Biochemist: What surface of the target, an XRE family transcriptional regulator from Pseudonocardiales, does this nanobody cover?

Structural biologist: It covers parts of several helices and their adjoining loops, including a proline-rich stretch. Nothing here is measured in a lab: every structure and outcome is a computed prediction.

Biochemist: The target sequence is MSEDWAAVAKAINMRVNELGWRQRELAERSHVSQAIVRELQHHTVERRRSARTLEALSTTLGWHPQHLLAVLQNRTPPHPDEPTDDGHELWSRLDALEQRLAEITDRLEDVQTSLATVVEHVKPKR

The starting nanobody is QVQLVESGGGLVQVGGSLRLSCVVSGSYSRYSVVGWYRQAPGKRREMVADITGDGSTSYAGSVKGRFTISRDNAKKTSYLQMNNVKPEDTGVYYCRLVGLLDYWGQGTQVTVSS

Backbone model:
């Protein structure tokens, strides 16, 4: 799925201006670090941010919790009155976390295997 | 569609108290940012207070400690409690609902008399 972080930055910046909030106010009210807020607003680093971060910013800015995620994925943001399936969404997020943990575990196993190979190649012969 | 109706405005003596209400008819989200703004004669409309869906409040410096914003999502209503009012608090007070769309009320006049 293509991710459009520039669209996220634009949405955040336009909304902050619409609300008349100062630079630090979004970070303070969302409990998202100022550094992360600045990176998202200015699109200065292209890296994935957690769904939880986008959810926190969405609700602080007066949107449905999935608003910024929808913007990121170039989907129509959900209507503010649209019900959130908390049970289904929580299960989906847990599943996504489990998949990421599995990926991390696989990468750690690869690192351990590579390290063992390196250690074997640098052991002195006595 | 969505309409915001302010009430509770009127004449109040310096040092007195007044409570403004804003009832939303139609679509209302508990996630919306609710605000109160005011416009004095000859001045720009200015923010007085706002409250996010999770209850975070913010106030203009000129009203901090005197005014309190609150909301009741079940009644689709926001409140601005104005205490220890001053002549500079005179103006038309507007409620604002900011969600997917941005809605304003018609305004209610508050006049502080000495």
């Amino acid at each position: 799925m293509s991710e459009d972080w520039a669209a996220v930055a634009k949405a955040i910046n336009m909304r902050v201006n619409e609300l008349g909030w100062r630079q630090r106010e979004l970070a303070e009210r969302s409990h998202v670090s100022q550094a992360i807020v600045r990176e998202l607003q200015h699109h200065t680093v292209e890296r994935r941010r957690s769904a939880r971060t986008l959810e926190a910013l969405s609700t602080t800015l007066g949107w449905h919790p999935q608003h910024l995620l929808a913007v990121l994925q170039n989907r129509t943001p959900p209507h503010p009155d649209e019900p959130t399936d908390d049970g289904h969404e929580l299960w989906s997020r847990l599943d996504a976390l489990e998949q990421r943990l599995a990926e991390i575990t696989d990468r750690l196993e690869d690192v351990q295997t590579s390290l063992a190979t390196v250690v074997e190649h640098v052991k002195p012969k006595r | 569609q969505v309409q915001l109706v302010e009430s509770g405005g009127g004449l109040v003596q310096v040092g007195g108290s007044l409570r403004l209400s804003c009832v939303v008819s139609g679509s209302y989200s508990r996630y919306s940012v609710v605000g109160w703004y005011r416009q004095a004669p000859g001045k720009r409309r200015e923010m007085v207070a706002d409250i996010t869906g999770d209850g975070s409040t913010s106030y203009a410096g000129s009203v901090k400690g005197r005014f309190t914003i609150s909301r009741d999502n079940a009644k689709k209503t926001s409140y601005l409690q104005m205490n220890n009012v001053k002549p500079e608090d005179t103006g038309v007070y507007y409620c604002r609902l900011v969600g997917l769309l941005d809605y304003w009320g018609q305004g209610t006049q508050v006049t502080v008399s000495s």

Numbering runs sequentially along each chain, with no antibody scheme. What happens when the nanobody's Val33, in CDR1, is changed to Ile?

Structural biologist: The modelled interface improves. The starting design has no reliable placement on the target, whereas Ile33 settles against the target's Leu19, Trp21, Leu61 and Gly62. Its extra carbon probably helps fill this hydrophobic patch. Ile33 is carried forward.

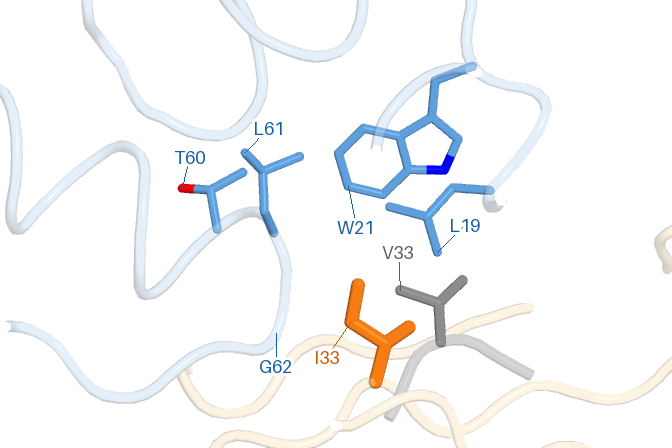
Val33 to Ile, with the old side chain gray, the new one orange, and target residues including Leu19, Trp21 and Leu61 blue. The close-ups each come from a single predicted structure, whose polar contacts are dashed; only those that persist from model to model count as bonds in the text.

Biochemist: And Ser58 to Ile, in CDR2?

Structural biologist: The modelled interface deteriorates, so Ser58 stays. Serine grazes the target's Glu25 and Arg29, while isoleucine rests against Arg29 alone. A purely hydrophobic group may be a poor neighbour for these charged residues.

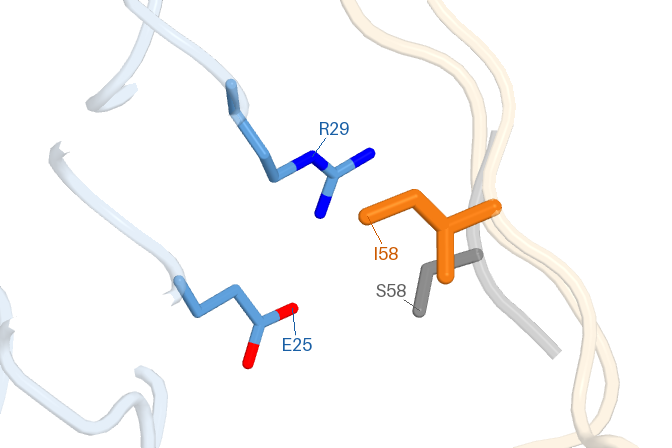
Ser58 to Ile, beside the target's Glu25 and Arg29.

Biochemist: What about Thr52 to Leu, also in CDR2?

Structural biologist: This improves the modelled interface and becomes the best design so far. Threonine only brushes the target's Arg29 and Thr60; leucine packs against both and reaches Trp21. The added nonpolar contact seems to outweigh a lost hydrogen bond between the nanobody's Ser56 and Arg29.

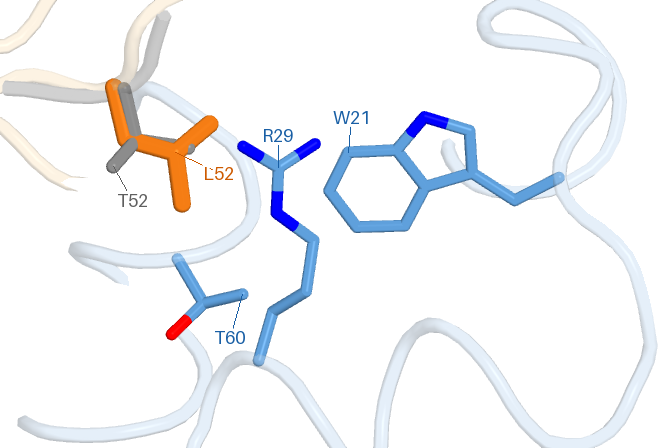
Thr52 to Leu, with the target's Trp21, Arg29 and Thr60.

Biochemist: How does Ser58 to Pro fare?

Structural biologist: The modelled interface deteriorates sharply. Serine's light contact with the target's Glu25 and Arg29 gives way to no dependable pose at all. Proline restricts the backbone and lacks an amide hydrogen, so it may distort this edge of CDR2.

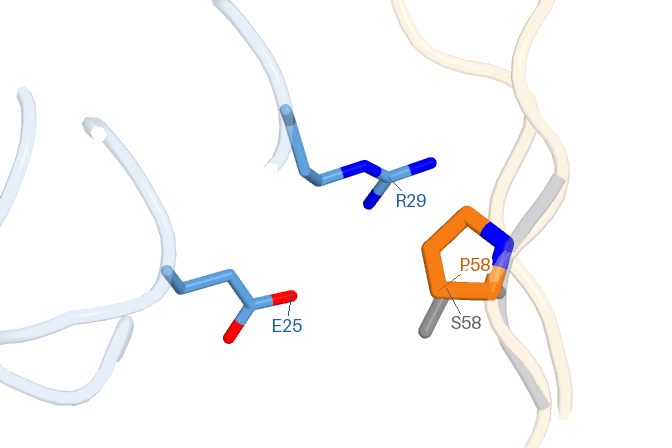
Ser58 to Pro, laid onto the earlier design's pose near the target's Glu25 and Arg29.

Biochemist: And Leu52 to Ser?

Structural biologist: That brings a large deterioration in the modelled interface, and the nanobody's placement becomes uncertain. Serine is presumably too small and polar to replace leucine against the target's Trp21, Arg29 and Thr60.

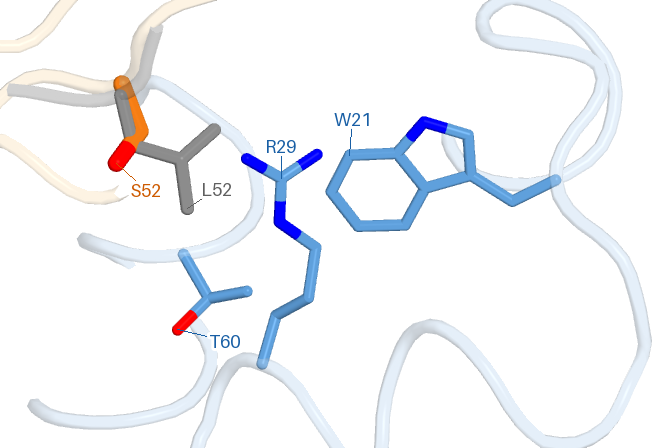
Leu52 to Ser, overlaid on the earlier pose with the target's Trp21, Arg29 and Thr60.

Biochemist: What does Tyr31 to Gln do in CDR1?

Structural biologist: The modelled interface deteriorates greatly. Tyrosine lies against the target's Trp63, His64 and Pro65, but glutamine only skims Thr59, Gly62, Trp63 and Pro65. The nanobody's Leu52 also loses its packing with Thr60. A flexible amide apparently cannot replace the broad aromatic face.

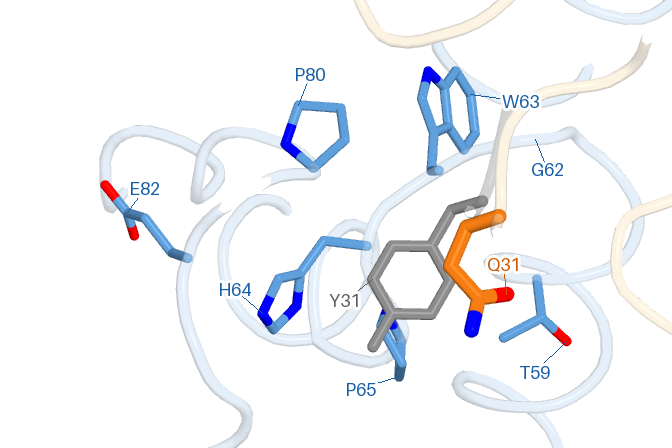
Tyr31 to Gln, among target residues including Trp63, His64 and Pro65.

Biochemist: And next door, Ser32 to Gly?

Structural biologist: Here the modelled interface deteriorates. Either residue makes only slight contact with the target's Gly62, so local contacts don't explain it. The nanobody's Ser27 loses a hydrogen bond to the target's Asp81, perhaps because glycine loosens CDR1.

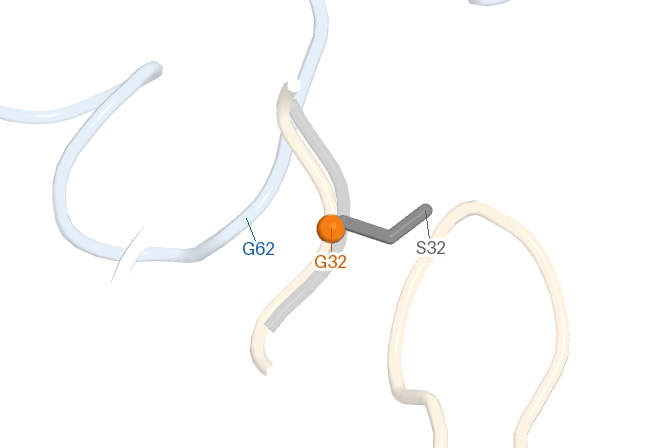
Ser32 to Gly, beside the target's Gly62.

Biochemist: What about Leu52 to Asp?

Structural biologist: The modelled interface deteriorates severely, with no trustworthy pose. Aspartate might seem a partner for the target's Arg29, but leucine also covers Trp21 and Thr60, where burying a charge is probably costly.

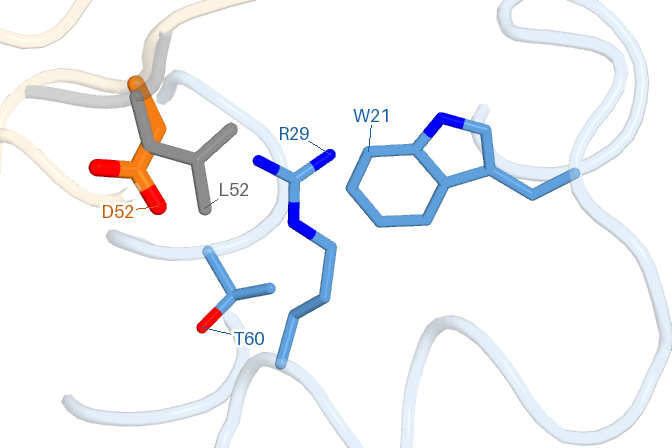
Leu52 to Asp, placed on the earlier pose by the target's Trp21, Arg29 and Thr60.

Biochemist: And Ile33 to Pro?

Structural biologist: Again the modelled interface deteriorates steeply, and no clear pose emerges. Proline probably cannot reach across the target's Leu19, Trp21 and Leu61 as isoleucine does, and it may also disturb the nanobody's backbone.

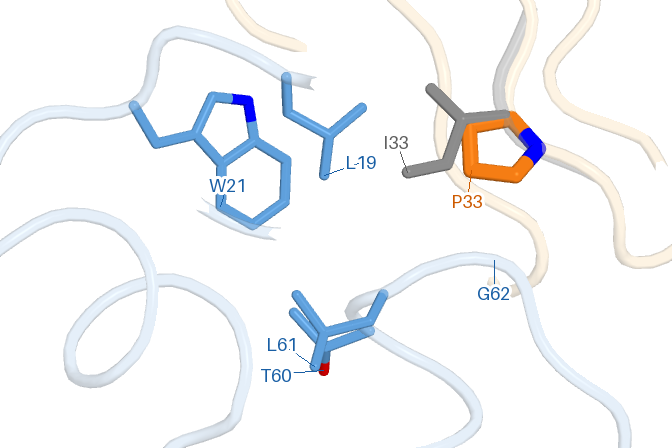
Ile33 to Pro, superimposed on the earlier pose with the target's Leu19, Trp21 and Leu61.

Biochemist: In CDR3, what comes of Leu100 to Glu?

Structural biologist: The modelled interface is essentially unchanged, and Leu100 stays. Leucine contacts the target's His79 and Pro80, while glutamate keeps only Pro80. The nanobody also loses hydrogen bonds from Ser27 to Asp81 and from Ser29 to the Pro80 backbone, which suggests neither is essential.

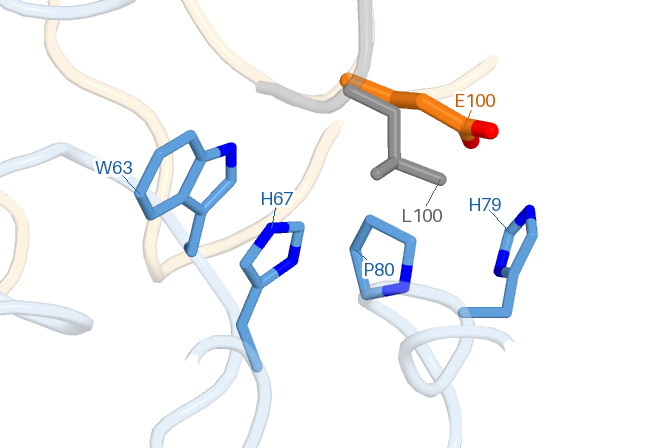
Leu100 to Glu, near the target's His79 and Pro80.

Biochemist: How about Leu52 to Phe?

Structural biologist: The modelled interface deteriorates markedly, and the pose is no longer reliable. Being hydrophobic is apparently not enough: a rigid ring may be too bulky where leucine fits among the target's Trp21, Arg29 and Thr60.

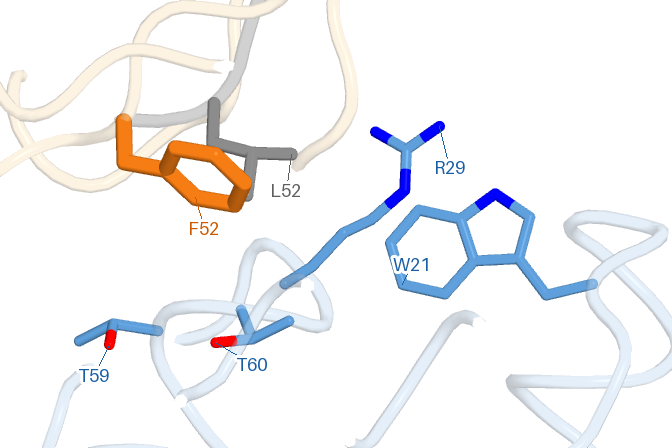
Leu52 to Phe, with the target's Trp21, Arg29, Thr59 and Thr60.

Biochemist: What if one variant combines Arg30 to Trp, Leu52 to Glu and Ser58 to Asp?

Structural biologist: Together they make the modelled interface deteriorate heavily, leaving no credible pose. Arg30, in CDR1, has no steady target contact to lose. Glu52 gives up leucine's packing and Asp58 could repel the target's Glu25, but no single mutation can be blamed.

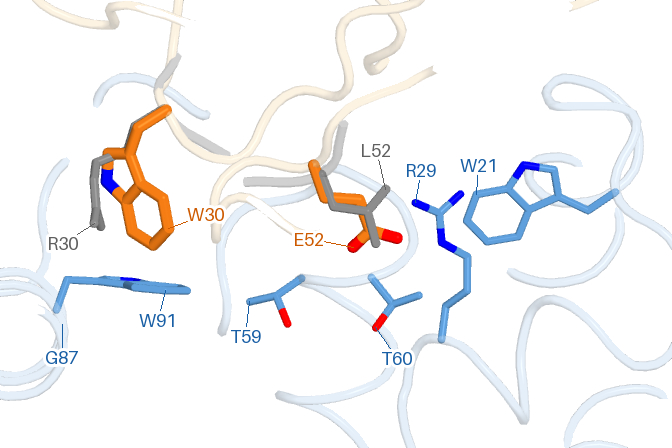
Leu52 to Glu and Arg30 to Trp, laid onto the earlier pose with target residues including Trp21, Arg29 and Trp91.

Biochemist: And Ser29 to Asp, Arg30 to Val and Ser58 to Lys together?

Structural biologist: The modelled interface improves, and all three enter the best design so far. Lys58 packs against the target's Glu25 and Arg29 and forms a salt bridge with Glu25. Asp29 stays against the target's Pro80 without serine's hydrogen bond to its backbone, and Val30 makes no steady contact.

Elsewhere, the nanobody's Tyr31 gains contact with Pro80 and its Val98 with Arg15, while Ser27 loses its bond to Asp81. The salt bridge is a plausible contributor, but no variant isolates it.

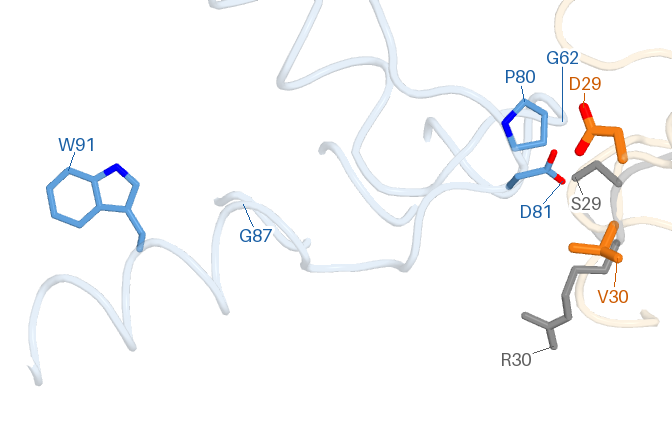
Ser29 to Asp and Arg30 to Val, with target residues including Pro80, Asp81 and Trp91.

Biochemist: What does Asp50 to Glu do in CDR2?

Structural biologist: Despite the conserved charge, the modelled interface deteriorates drastically and the placement becomes doubtful. Asp50 forms a salt bridge with the target's Arg29 while sitting close to the like-charged Glu25. An extra methylene may upset that balance.

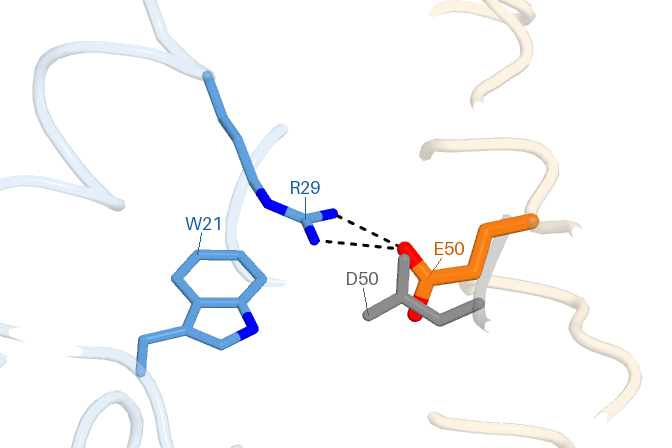
Asp50 to Glu, with the target's Trp21 and Arg29.

Biochemist: And Tyr31 to His?

Structural biologist: The modelled interface deteriorates a great deal. Histidine keeps tyrosine's contacts with the target's Trp63, His64 and Pro65 but loses those with Pro80 and Thr84. The nanobody's Val98 also leaves Arg15, and its Asp50 is no longer near Glu25. As with glutamine, the smaller side chain seems unable to span the site.

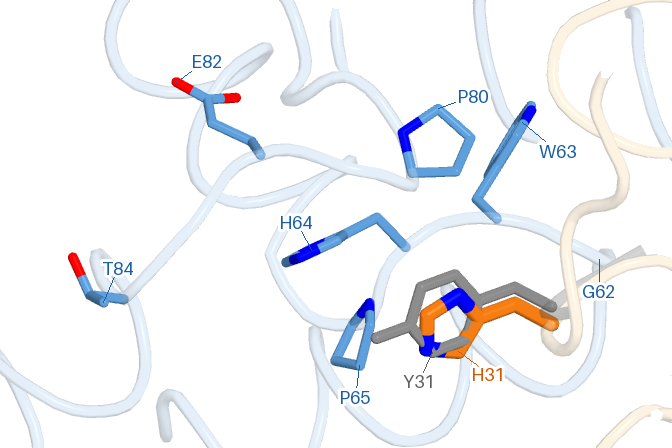
Tyr31 to His, among the target's Trp63, His64, Pro65, Pro80 and Thr84.

Biochemist: What about Leu100 to Tyr?

Structural biologist: With this mutation the modelled interface improves, and Tyr100 is kept. In the best design so far, leucine packs only against the target's Pro80; tyrosine covers Pro78, His79 and Pro80. Aromatic rings often stack well on prolines, which may explain a gain that glutamate does not give.

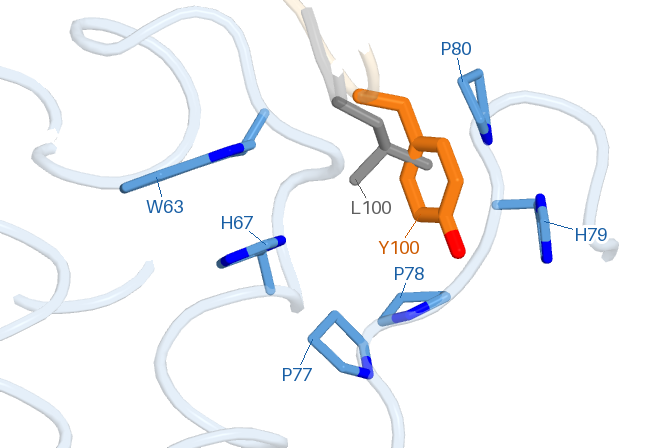
Leu100 to Tyr, alongside the target's Pro78, His79 and Pro80.

Biochemist: And Ser56 to Asn, in CDR2?

Structural biologist: The modelled interface holds about level, so Ser56 remains. Asparagine turns a glancing contact with the target's Arg29 into a hydrogen bond, which may simply replace one with water.

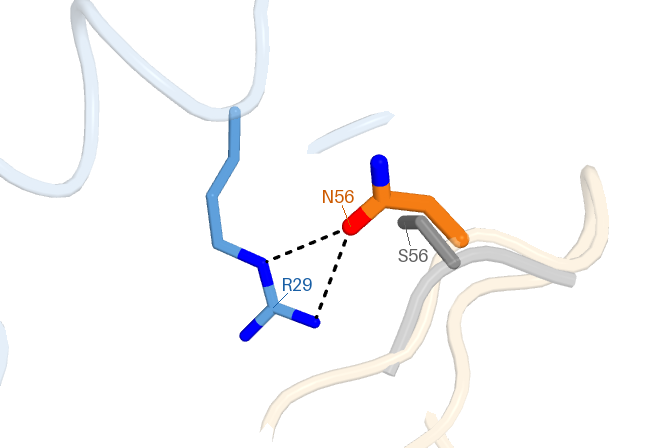
Ser56 to Asn, beside the target's Arg29.

Biochemist: What happens with Gly99 to Arg, in CDR3?

Structural biologist: The modelled interface deteriorates dramatically, with no settled pose. Gly99 hydrogen-bonds through its backbone to the target's Arg15. Arginine probably crowds that close approach and brings two positive charges together.

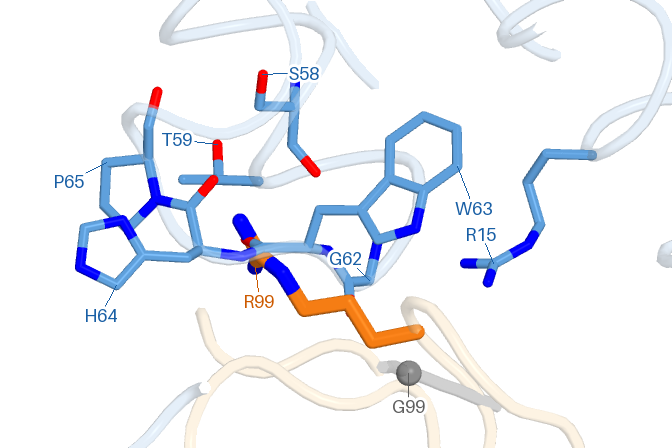
Gly99 to Arg, laid onto the earlier pose near target residues including Arg15 and Trp63.

Biochemist: Which design comes out best overall?

Structural biologist: The one combining Asp29, Val30, Ile33, Leu52, Lys58 and Tyr100. Its modelled interface is greatly improved over the start and confidently predicted, though real binding is unknown.

Its sequence is QVQLVESGGGLVQVGGSLRLSCVVSGSYDVYSIVGWYRQAPGKRREMVADILGDGSTKYAGSVKGRFTISRDNAKKTSYLQMNNVKPEDTGVYYCRLVGYLDYWGQGTQVTVSS

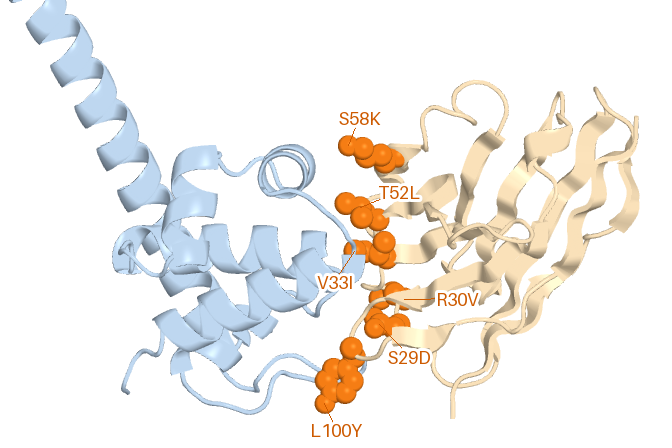
The final complex, with the target pale blue, the nanobody pale orange, and side chains that differ from the start as orange spheres.

Biochemist: So what does this target want from a binder?

Structural biologist: The predictions favor closely fitted aliphatic side chains around the target's Trp21: isoleucine at nanobody position 33 and leucine at 52. They favor tyrosine at 31, against the target's Trp63 to Pro65, and at 100, along its Pro78 to Pro80.

The target's Arg29 suits a short acid at 50, and its Glu25 appears to suit lysine at 58, though that evidence comes from a combined variant. In CDR3, Gly99 bonds to the target's Arg15, Val98 packs against Arg15 and Leu19, and Arg96 bonds to the Glu18 backbone; the latter two are never varied.

On the nanobody, the predictions argue against proline at 33 or 58, isoleucine at 58, and serine, aspartate or phenylalanine at 52. They also discourage shrinking Tyr31, changing Ser32 to glycine, lengthening Asp50 and putting arginine at 99.